Antibody variants against the Bacillota RNA-binding protein SAMN04488025_12223

The target, SAMN04488025_12223: MSYEKVKEAKSLLIGTKQTKKAIEQGKVQEVVVAQDADQHVISPVISMCRNRGIAVTYVDSMKELGKACGIEVGAATAAILKE

The starting antibody Fv, numbered sequentially along its heavy chain (HC) and light chain (LC): VH: QVQLVQSGAEVKKPGSSVKVSCKASGYNSLYFWISWVRQAPGQGLEYLGIIRIWNGNTNYNEKFKGRVTITADKSTSTAYMELSSLRSEDTAVYYCARAKQEIRGFSKSIDVWGQGTMVTVSS VL: DVVMTQSPLSLPVTLGQPASISCRSSQSLLDGLIFTYLYWFQQRPGQSPRRLIYKVSNRDSGVPDRFSGSGSGTDFTLKISRVEAEDVGVYYCMQNRKNPYTFGQGTKLEIK

Folding the sequences together gives this model.
């Protein structure tokens, strides 16, 4: 299940601005993206991942992604960091 | 609303072990982290470690590695902290505290605290 | 470990007067992603700690606006603009940038 990767991850980063910085720094193993998020918000992150060979996994709900991340709001993206 | 309810006070002899429980309830309780912090009488706060109830993943303060074991039971939404080889200087109130994933950060943010569990180590 | 040093350790204050507590970290609490991992907790006599301030300057819900936090890098301050009787207790700064999370020694606020 795609949410399971987030639930089992040891290190997460939430927030598109910080996720972009972490991608540039080579810290990101993969990114999980909620399909019901605003495409304007998620498209730059997806493009950066594709350009760098970073895996992108899609899930259907910002609300459920936020829950899986251990926060009290929805999440558009969750970056799983390299250990 | 998140609530953390801890097990009752304990009196232990030196050399024994104690296991304190922390039951989490409320919104999203399985996916939050539970941290453990102790406070000796009249002293400050000392971090022991953290666990995510859902998957049992832990991170420890190296000072206590080998004596502290933090576990969880996701079916009951309960975290446990066990401290072994007890000494009189382990006499303290042991707190569990919820931590959330930092939004736009890497760390876990401690915010809601349990009521504390007094552990007294005496002969 | 990141050492958190508070000053003063004892702070007697007259009701209605301002109070100021300093916290210094042995390492910068600012990460390369522009976050600063500094928190303030209040522990009233006989109670569990309560979070007052997160990420340097953000008040938690229900915390009176007489509490404010400031600082950057390694130097941080908690201010109480007008001390009230219910403010008696011990105040701790904490960092969670690096494992283990560490607290300052505490500042005991008392009414003169």
């Amino acid at each position: 299940m795609s949410y399971e990767k987030v639930k089992e991850a040891k290190s997460l980063l939430i927030g598109t601005k910080q996720t972009k910085k972490a991608i540039e720094q080579g810290k990101v193993q993969e990114v999980v993206v909620a399909q019901d998020a605003d495409q304007h918000v998620i498209s730059p992150v997806i493009s950066m991942c594709r350009n760098r060979g970073i895996a992108v996994t899609y899930v259907d709900s910002m609300k459920e992604l936020g829950k899986a991340c251990g926060i009290e709001v929805g999440a558009a993206t969750a970056a799983i960091l390299k250990e | 609303q998140v609530q953390l309810v801890q097990s009752g006070a304990e009196v232990k002899k030196p050399g024994s072990s104690v296991k304190v429980s922390c039951k989490a309830s409320g919104y999203n309780s399985l996916y939050f982290w539970i941290s453990w912090v102790r406070q000796a009488p009249g002293q400050g706060l000392e971090y022991l470690g953290i666990i995510r109830i859902w998957n049992g993943n832990t991170n420890y303060n190296e000072k206590f590695k080998g004596r502290v074991t933090i576990t969880a039971d996701k079916s009951t939404s309960t975290a446990y902290m066990e401290l072994s080889s007890l000494r009189s200087e382990d006499t303290a109130v042991y707190y569990c505290a919820r931590a959330k994933q930092e939004i736009r950060g890497f760390s876990k943010s401690i915010d809601v605290w349990g009521q504390g569990t007094m552990v007294t180590v005496s002969s | 470990d990141v050492v958190m040093t508070q000053s003063p350790l004892s702070l007697p204050v007259t009701l209605g007067q301002p109070a100021s507590i300093s916290c210094r970290s042995s390492q910068s609490l600012l990460d390369g992603l522009i976050f600063t991992y500094l928190y303030w907790f209040q522990q009233r006599p006989g109670q569990s700690p309560r979070r007052l301030i997160y990420k340097v300057s953000n008040r938690d819900s229900g915390v009176p606006d007489r509490f404010s936090g400031s600082g950057s890098g390694t130097d941080f301050t908690l201010k109480i603009s007008r001390v009230e009787a219910e403010d008696v207790g011990v105040y701790y700064c904490m960092q969670n940038r690096k494992n283990p999370y560490t607290f300052g020694q505490g500042t005991k606020l008392e009414i003169k």

All structures and binding changes here are computed predictions, not measurements.

What does HC Q101W do in CDR-H3? Predicted binding is much weaker. The glutamine hydrogen-bonds to the backbone of target L12, rests against I14 and I71, and pairs its own backbone with that of G70. With tryptophan, the antibody cannot be placed reliably, perhaps because a bulky ring cannot reproduce the amide's fit. The starting design remains the parent sequence, the best so far, on which each step builds.

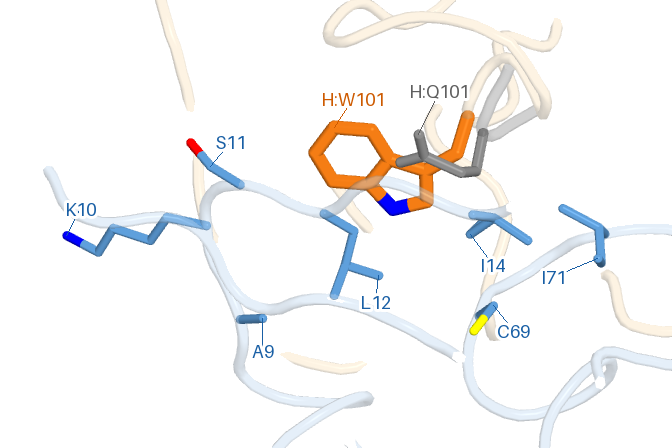
HC Q101W near target L12, I14 and I71, with the old side chain gray, the new one orange and target residues blue. Throughout, dashed lines are the polar contacts of just the one model drawn; the text counts only contacts that most of the models share.

How does HC W54Y fare in CDR-H2? Predicted binding is essentially unchanged, and the replacement is not kept. Tryptophan lies against target K7, in a helix. Tyrosine preserves that contact and adds a hydrogen bond to target E4, suggesting that either aromatic ring can cover the lysine's long side chain.

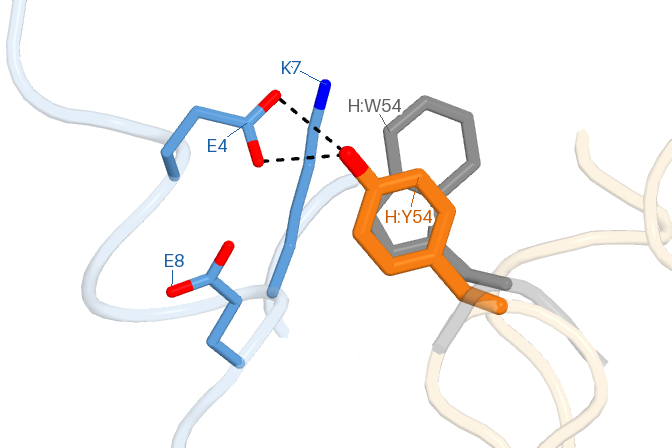
HC W54Y beside target E4, K7 and E8.

What happens next door with HC N55K? This variant comes out far behind in the prediction and is dropped. Asparagine hydrogen-bonds to the backbone of target K7, whereas the lysine variant has no dependable modelled position. A long, positive side chain may be hard to accommodate so near that backbone and the target's own lysine.

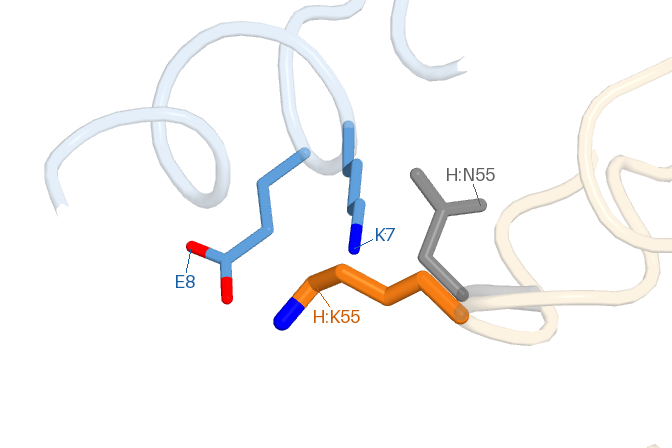
HC N55K beside target K7 and E8.

What follows from HC Y31S in CDR-H1? The variant is expected to be a weaker binder, so tyrosine stays. Tyrosine hydrogen-bonds to target K7 and lies against both K7 and K67. Serine keeps a hydroxyl but probably lacks the reach and surface to span these lysines, although its complex is too uncertain to show this.

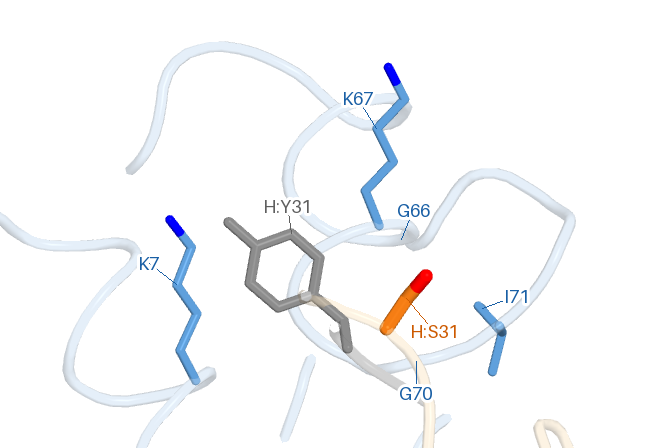
HC Y31S laid onto the earlier design's pose, near target K7 and K67.

How does HC N55S compare with the parent sequence? It comes out ahead in the prediction and is carried forward. Serine trades the hydrogen bond to the target K7 backbone for contact with E8. Nearby, HC W54 gains a hydrogen bond to target E4, and HC N57 meets target K10. Taken with the lysine result, this suggests that a small residue lets the loop settle against the helix.

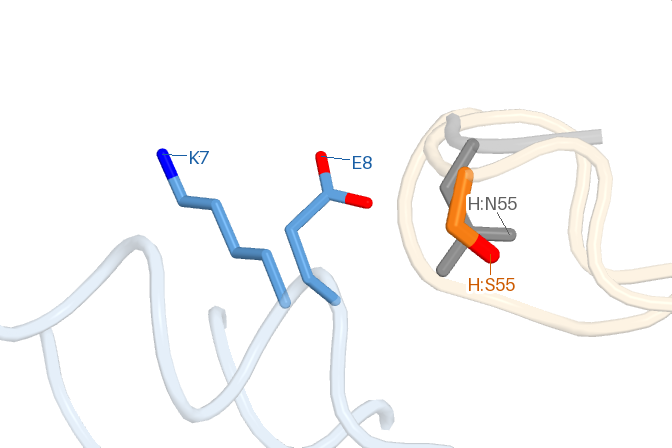
HC N55S beside target K7 and E8.

What is the effect of LC G32S in CDR-L1? Predicted binding is much stronger, and the replacement joins the parent sequence. Glycine only grazes target K21, while serine hydrogen-bonds to Q25 and K27. Elsewhere, HC I103 regains a contact with target I71, and HC W54 loses a hydrogen bond to target E8. The likely benefit is a small hydroxyl that engages polar partners where glycine offers no side chain.

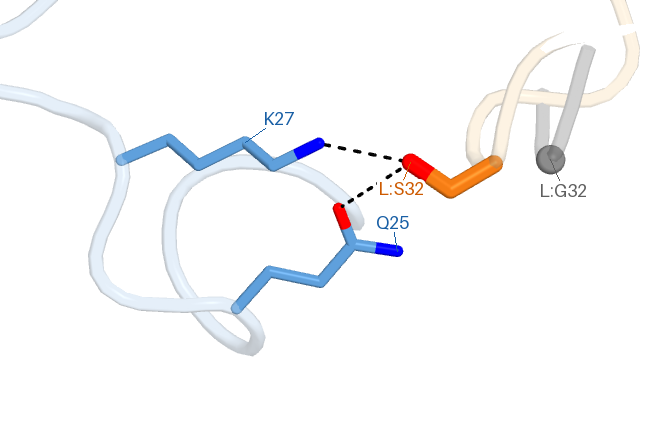
LC G32S beside target Q25 and K27.

Where does HC Q101N leave the design? It falls far behind in the prediction, and glutamine is retained. Glutamine bonds with the backbones of target L12 and G70 while nestling among L12, I14 and I71; the asparagine variant yields no trustworthy arrangement. Its amide sits on a side chain one carbon shorter, so reach may matter as much as chemistry.

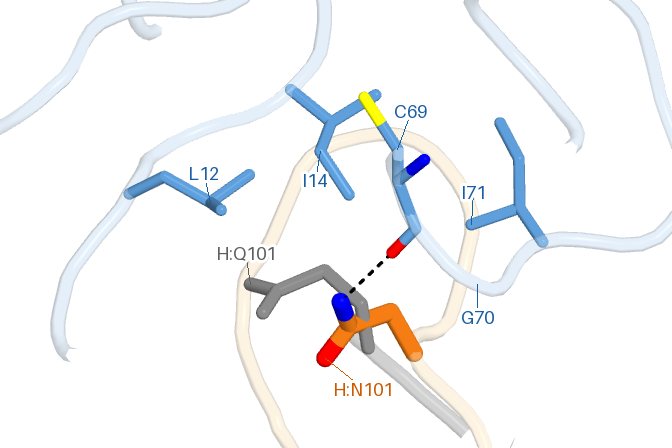
HC Q101N near target L12, I14, G70 and I71.

What does LC I34D bring to CDR-L1? The variant is expected to be a stronger binder and becomes the parent sequence. Isoleucine merely brushes target K21, and aspartate makes no lasting contact, so the contacts do not explain the gain. Longer-range attraction to the lysine is one possibility.

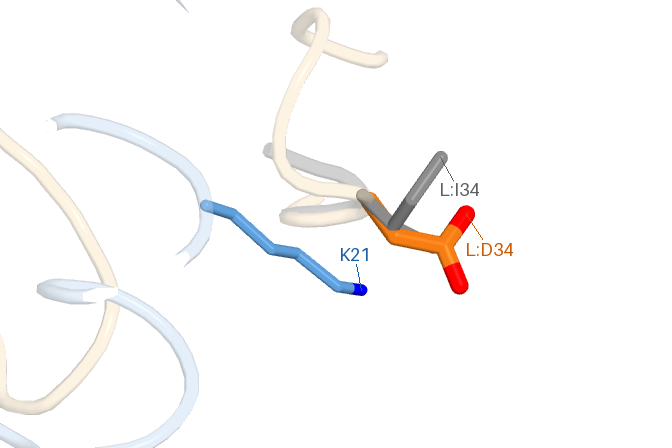
LC I34D near target K21.

How does CDR-H1 respond to HC Y27Q? Predicted binding is weaker, and the parent sequence stands. Tyrosine leans on target K67, but glutamine finds no consistent partner. HC F32 also loses its contacts with target G70, I71 and E72, which suggests that the ring at HC 27 helps position the rest of the loop.

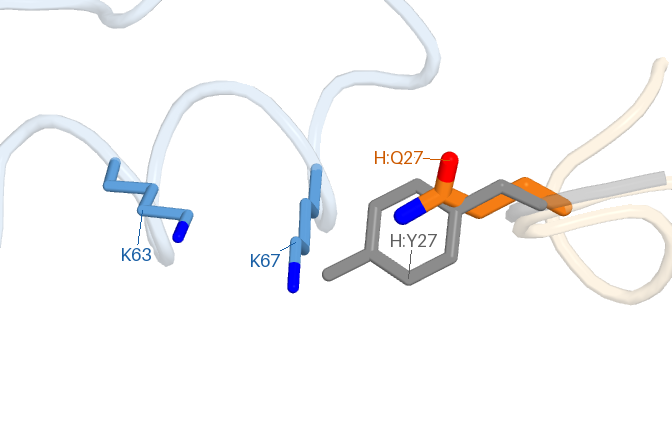
HC Y27Q near target K63 and K67.

What comes of HC Y31R? The prediction puts it far behind, so it is set aside. In place of tyrosine's contacts with target K7 and K67, arginine hydrogen-bonds to the backbones of V6 and A9 and touches L12 and C69. The antibody shifts, gaining some contacts but separating HC N28 from target K67 and HC F32 from target G70 and I71. As with serine, losing the ring seems to unsettle the loop.

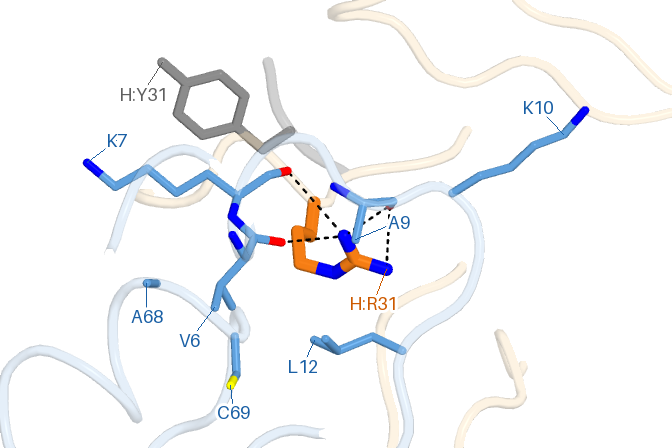
HC Y31R with the old binder laid onto the new pose, near target V6, A9, L12 and C69.

How does the step to HC Q101I turn out? A much weaker binder is expected, and the replacement is discarded. Isoleucine still touches target L12 but lacks glutamine's hydrogen bonds to L12 and G70 and its contact with I71. HC F32 also leaves target G70, I71 and E72. New contacts from HC N28, Y31 and W54 apparently cannot compensate.

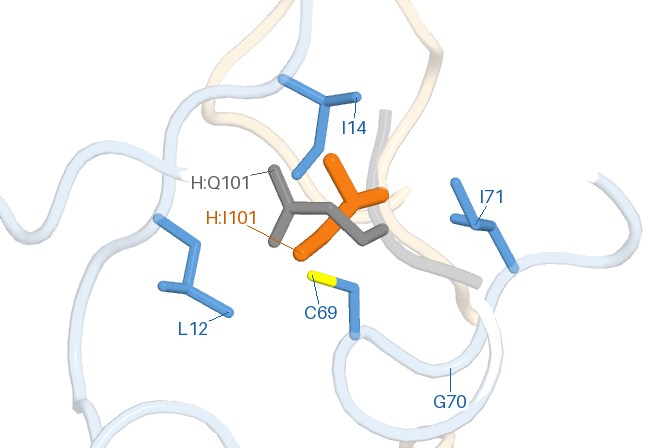
HC Q101I near target L12, I14, G70 and I71.

What does LC L33D do in CDR-L1? Predicted binding becomes much weaker, so leucine remains. Leucine sits against target L13, K21 and A22, a patch rich in hydrocarbon, while the aspartate variant has no reliable placement. Burying a charge there is probably costly, even though aspartate is favored one position along, where it makes no steady contact.

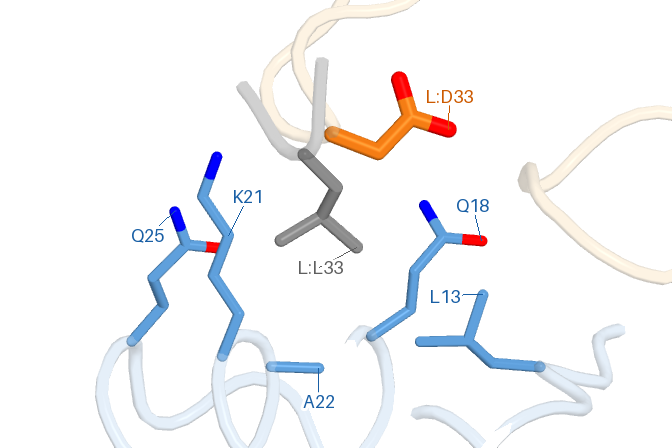
LC L33D near target L13, K21 and A22.

And what about HC Q101V? It comes out far behind the parent sequence in the prediction and is not adopted. Like isoleucine, valine keeps only the contact with target L12, and HC F32 again loses target G70, I71 and E72. Although HC N28, Y31 and K100 gain contacts, a branched hydrocarbon appears to be no substitute for the amide.

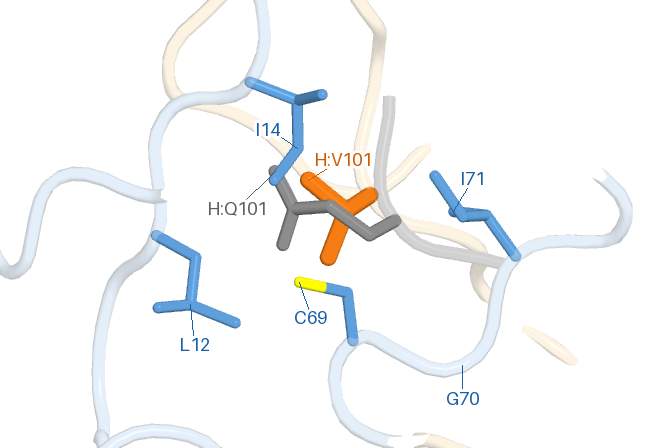
HC Q101V near target L12, I14, G70 and I71.

How does HC Q101R fare? Predicted binding is much weaker, leaving glutamine in place. Arginine keeps the backbone pairing with target G70 and lies against L12 and I14, but it hydrogen-bonds to the backbone of C69 instead of L12. LC F35 gains contact with target Q18, while HC R52 loses its bond to target V6 and HC W54 loses target E4. All the replacements at HC 101 point to a need for glutamine's particular length and amide.

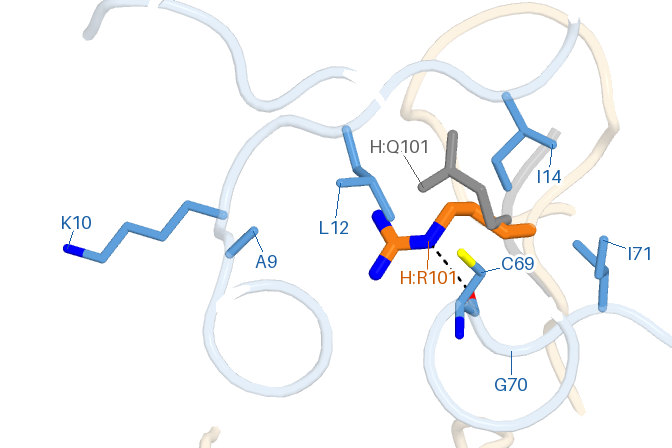
HC Q101R near target L12, I14, C69 and G70.

What results from HC W54Q? The variant is expected to be a much weaker binder, so tryptophan is kept. Glutamine still touches target K7 but gives up the hydrogen bond and packing with E4. HC Y31 also loses its hydrogen bond to target K7, and HC R52 loses its bond to target V6 and its packing against K7. Since tyrosine is tolerated in an earlier parent sequence, an aromatic ring here probably supports these neighbors.

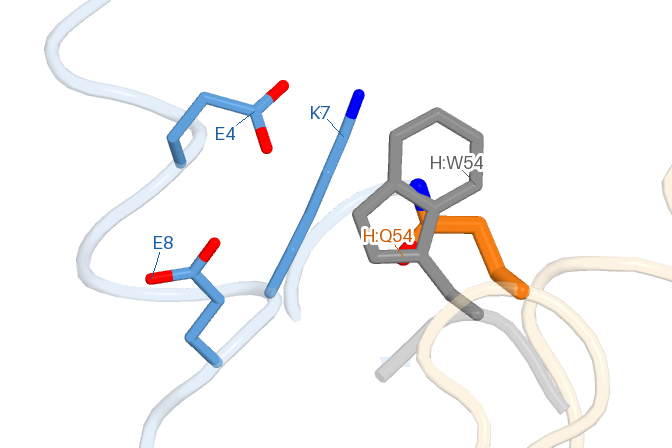
HC W54Q beside target E4, K7 and E8.

The best design overall is HC N55S + LC G32S + LC I34D, with predicted binding much stronger than at the start: VH: QVQLVQSGAEVKKPGSSVKVSCKASGYNSLYFWISWVRQAPGQGLEYLGIIRIWSGNTNYNEKFKGRVTITADKSTSTAYMELSSLRSEDTAVYYCARAKQEIRGFSKSIDVWGQGTMVTVSS VL: DVVMTQSPLSLPVTLGQPASISCRSSQSLLDSLDFTYLYWFQQRPGQSPRRLIYKVSNRDSGVPDRFSGSGSGTDFTLKISRVEAEDVGVYYCMQNRKNPYTFGQGTKLEIK

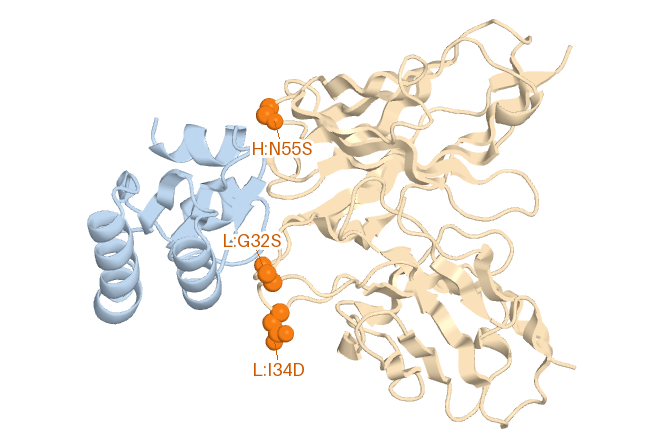
The final complex, with the target pale blue, the binder pale orange and the side chains of HC N55S + LC G32S + LC I34D as orange spheres.

Against this target, the predictions favor glutamine at HC 101, bonding to the backbones of target L12 and G70, and aromatic rings at HC 27, 31 and 54 around target K7 and K67. They also favor a small serine at HC 55, a serine at LC 32 to reach target Q25 and K27, a nonpolar leucine at LC 33, and aspartate over isoleucine at LC 34.

Other modelled contacts are not tested by any replacement. HC R52 bonds to the backbones of target V6, K7 and A68, HC R98 and K100 form salt bridges with target E72, HC F32 and I103 cover target I71, and HC F106 rests on target L13 and L81.

The predictions argue against replacing HC Q101, removing the rings beside the target's lysines, putting lysine at HC 55 or placing aspartate at LC 33.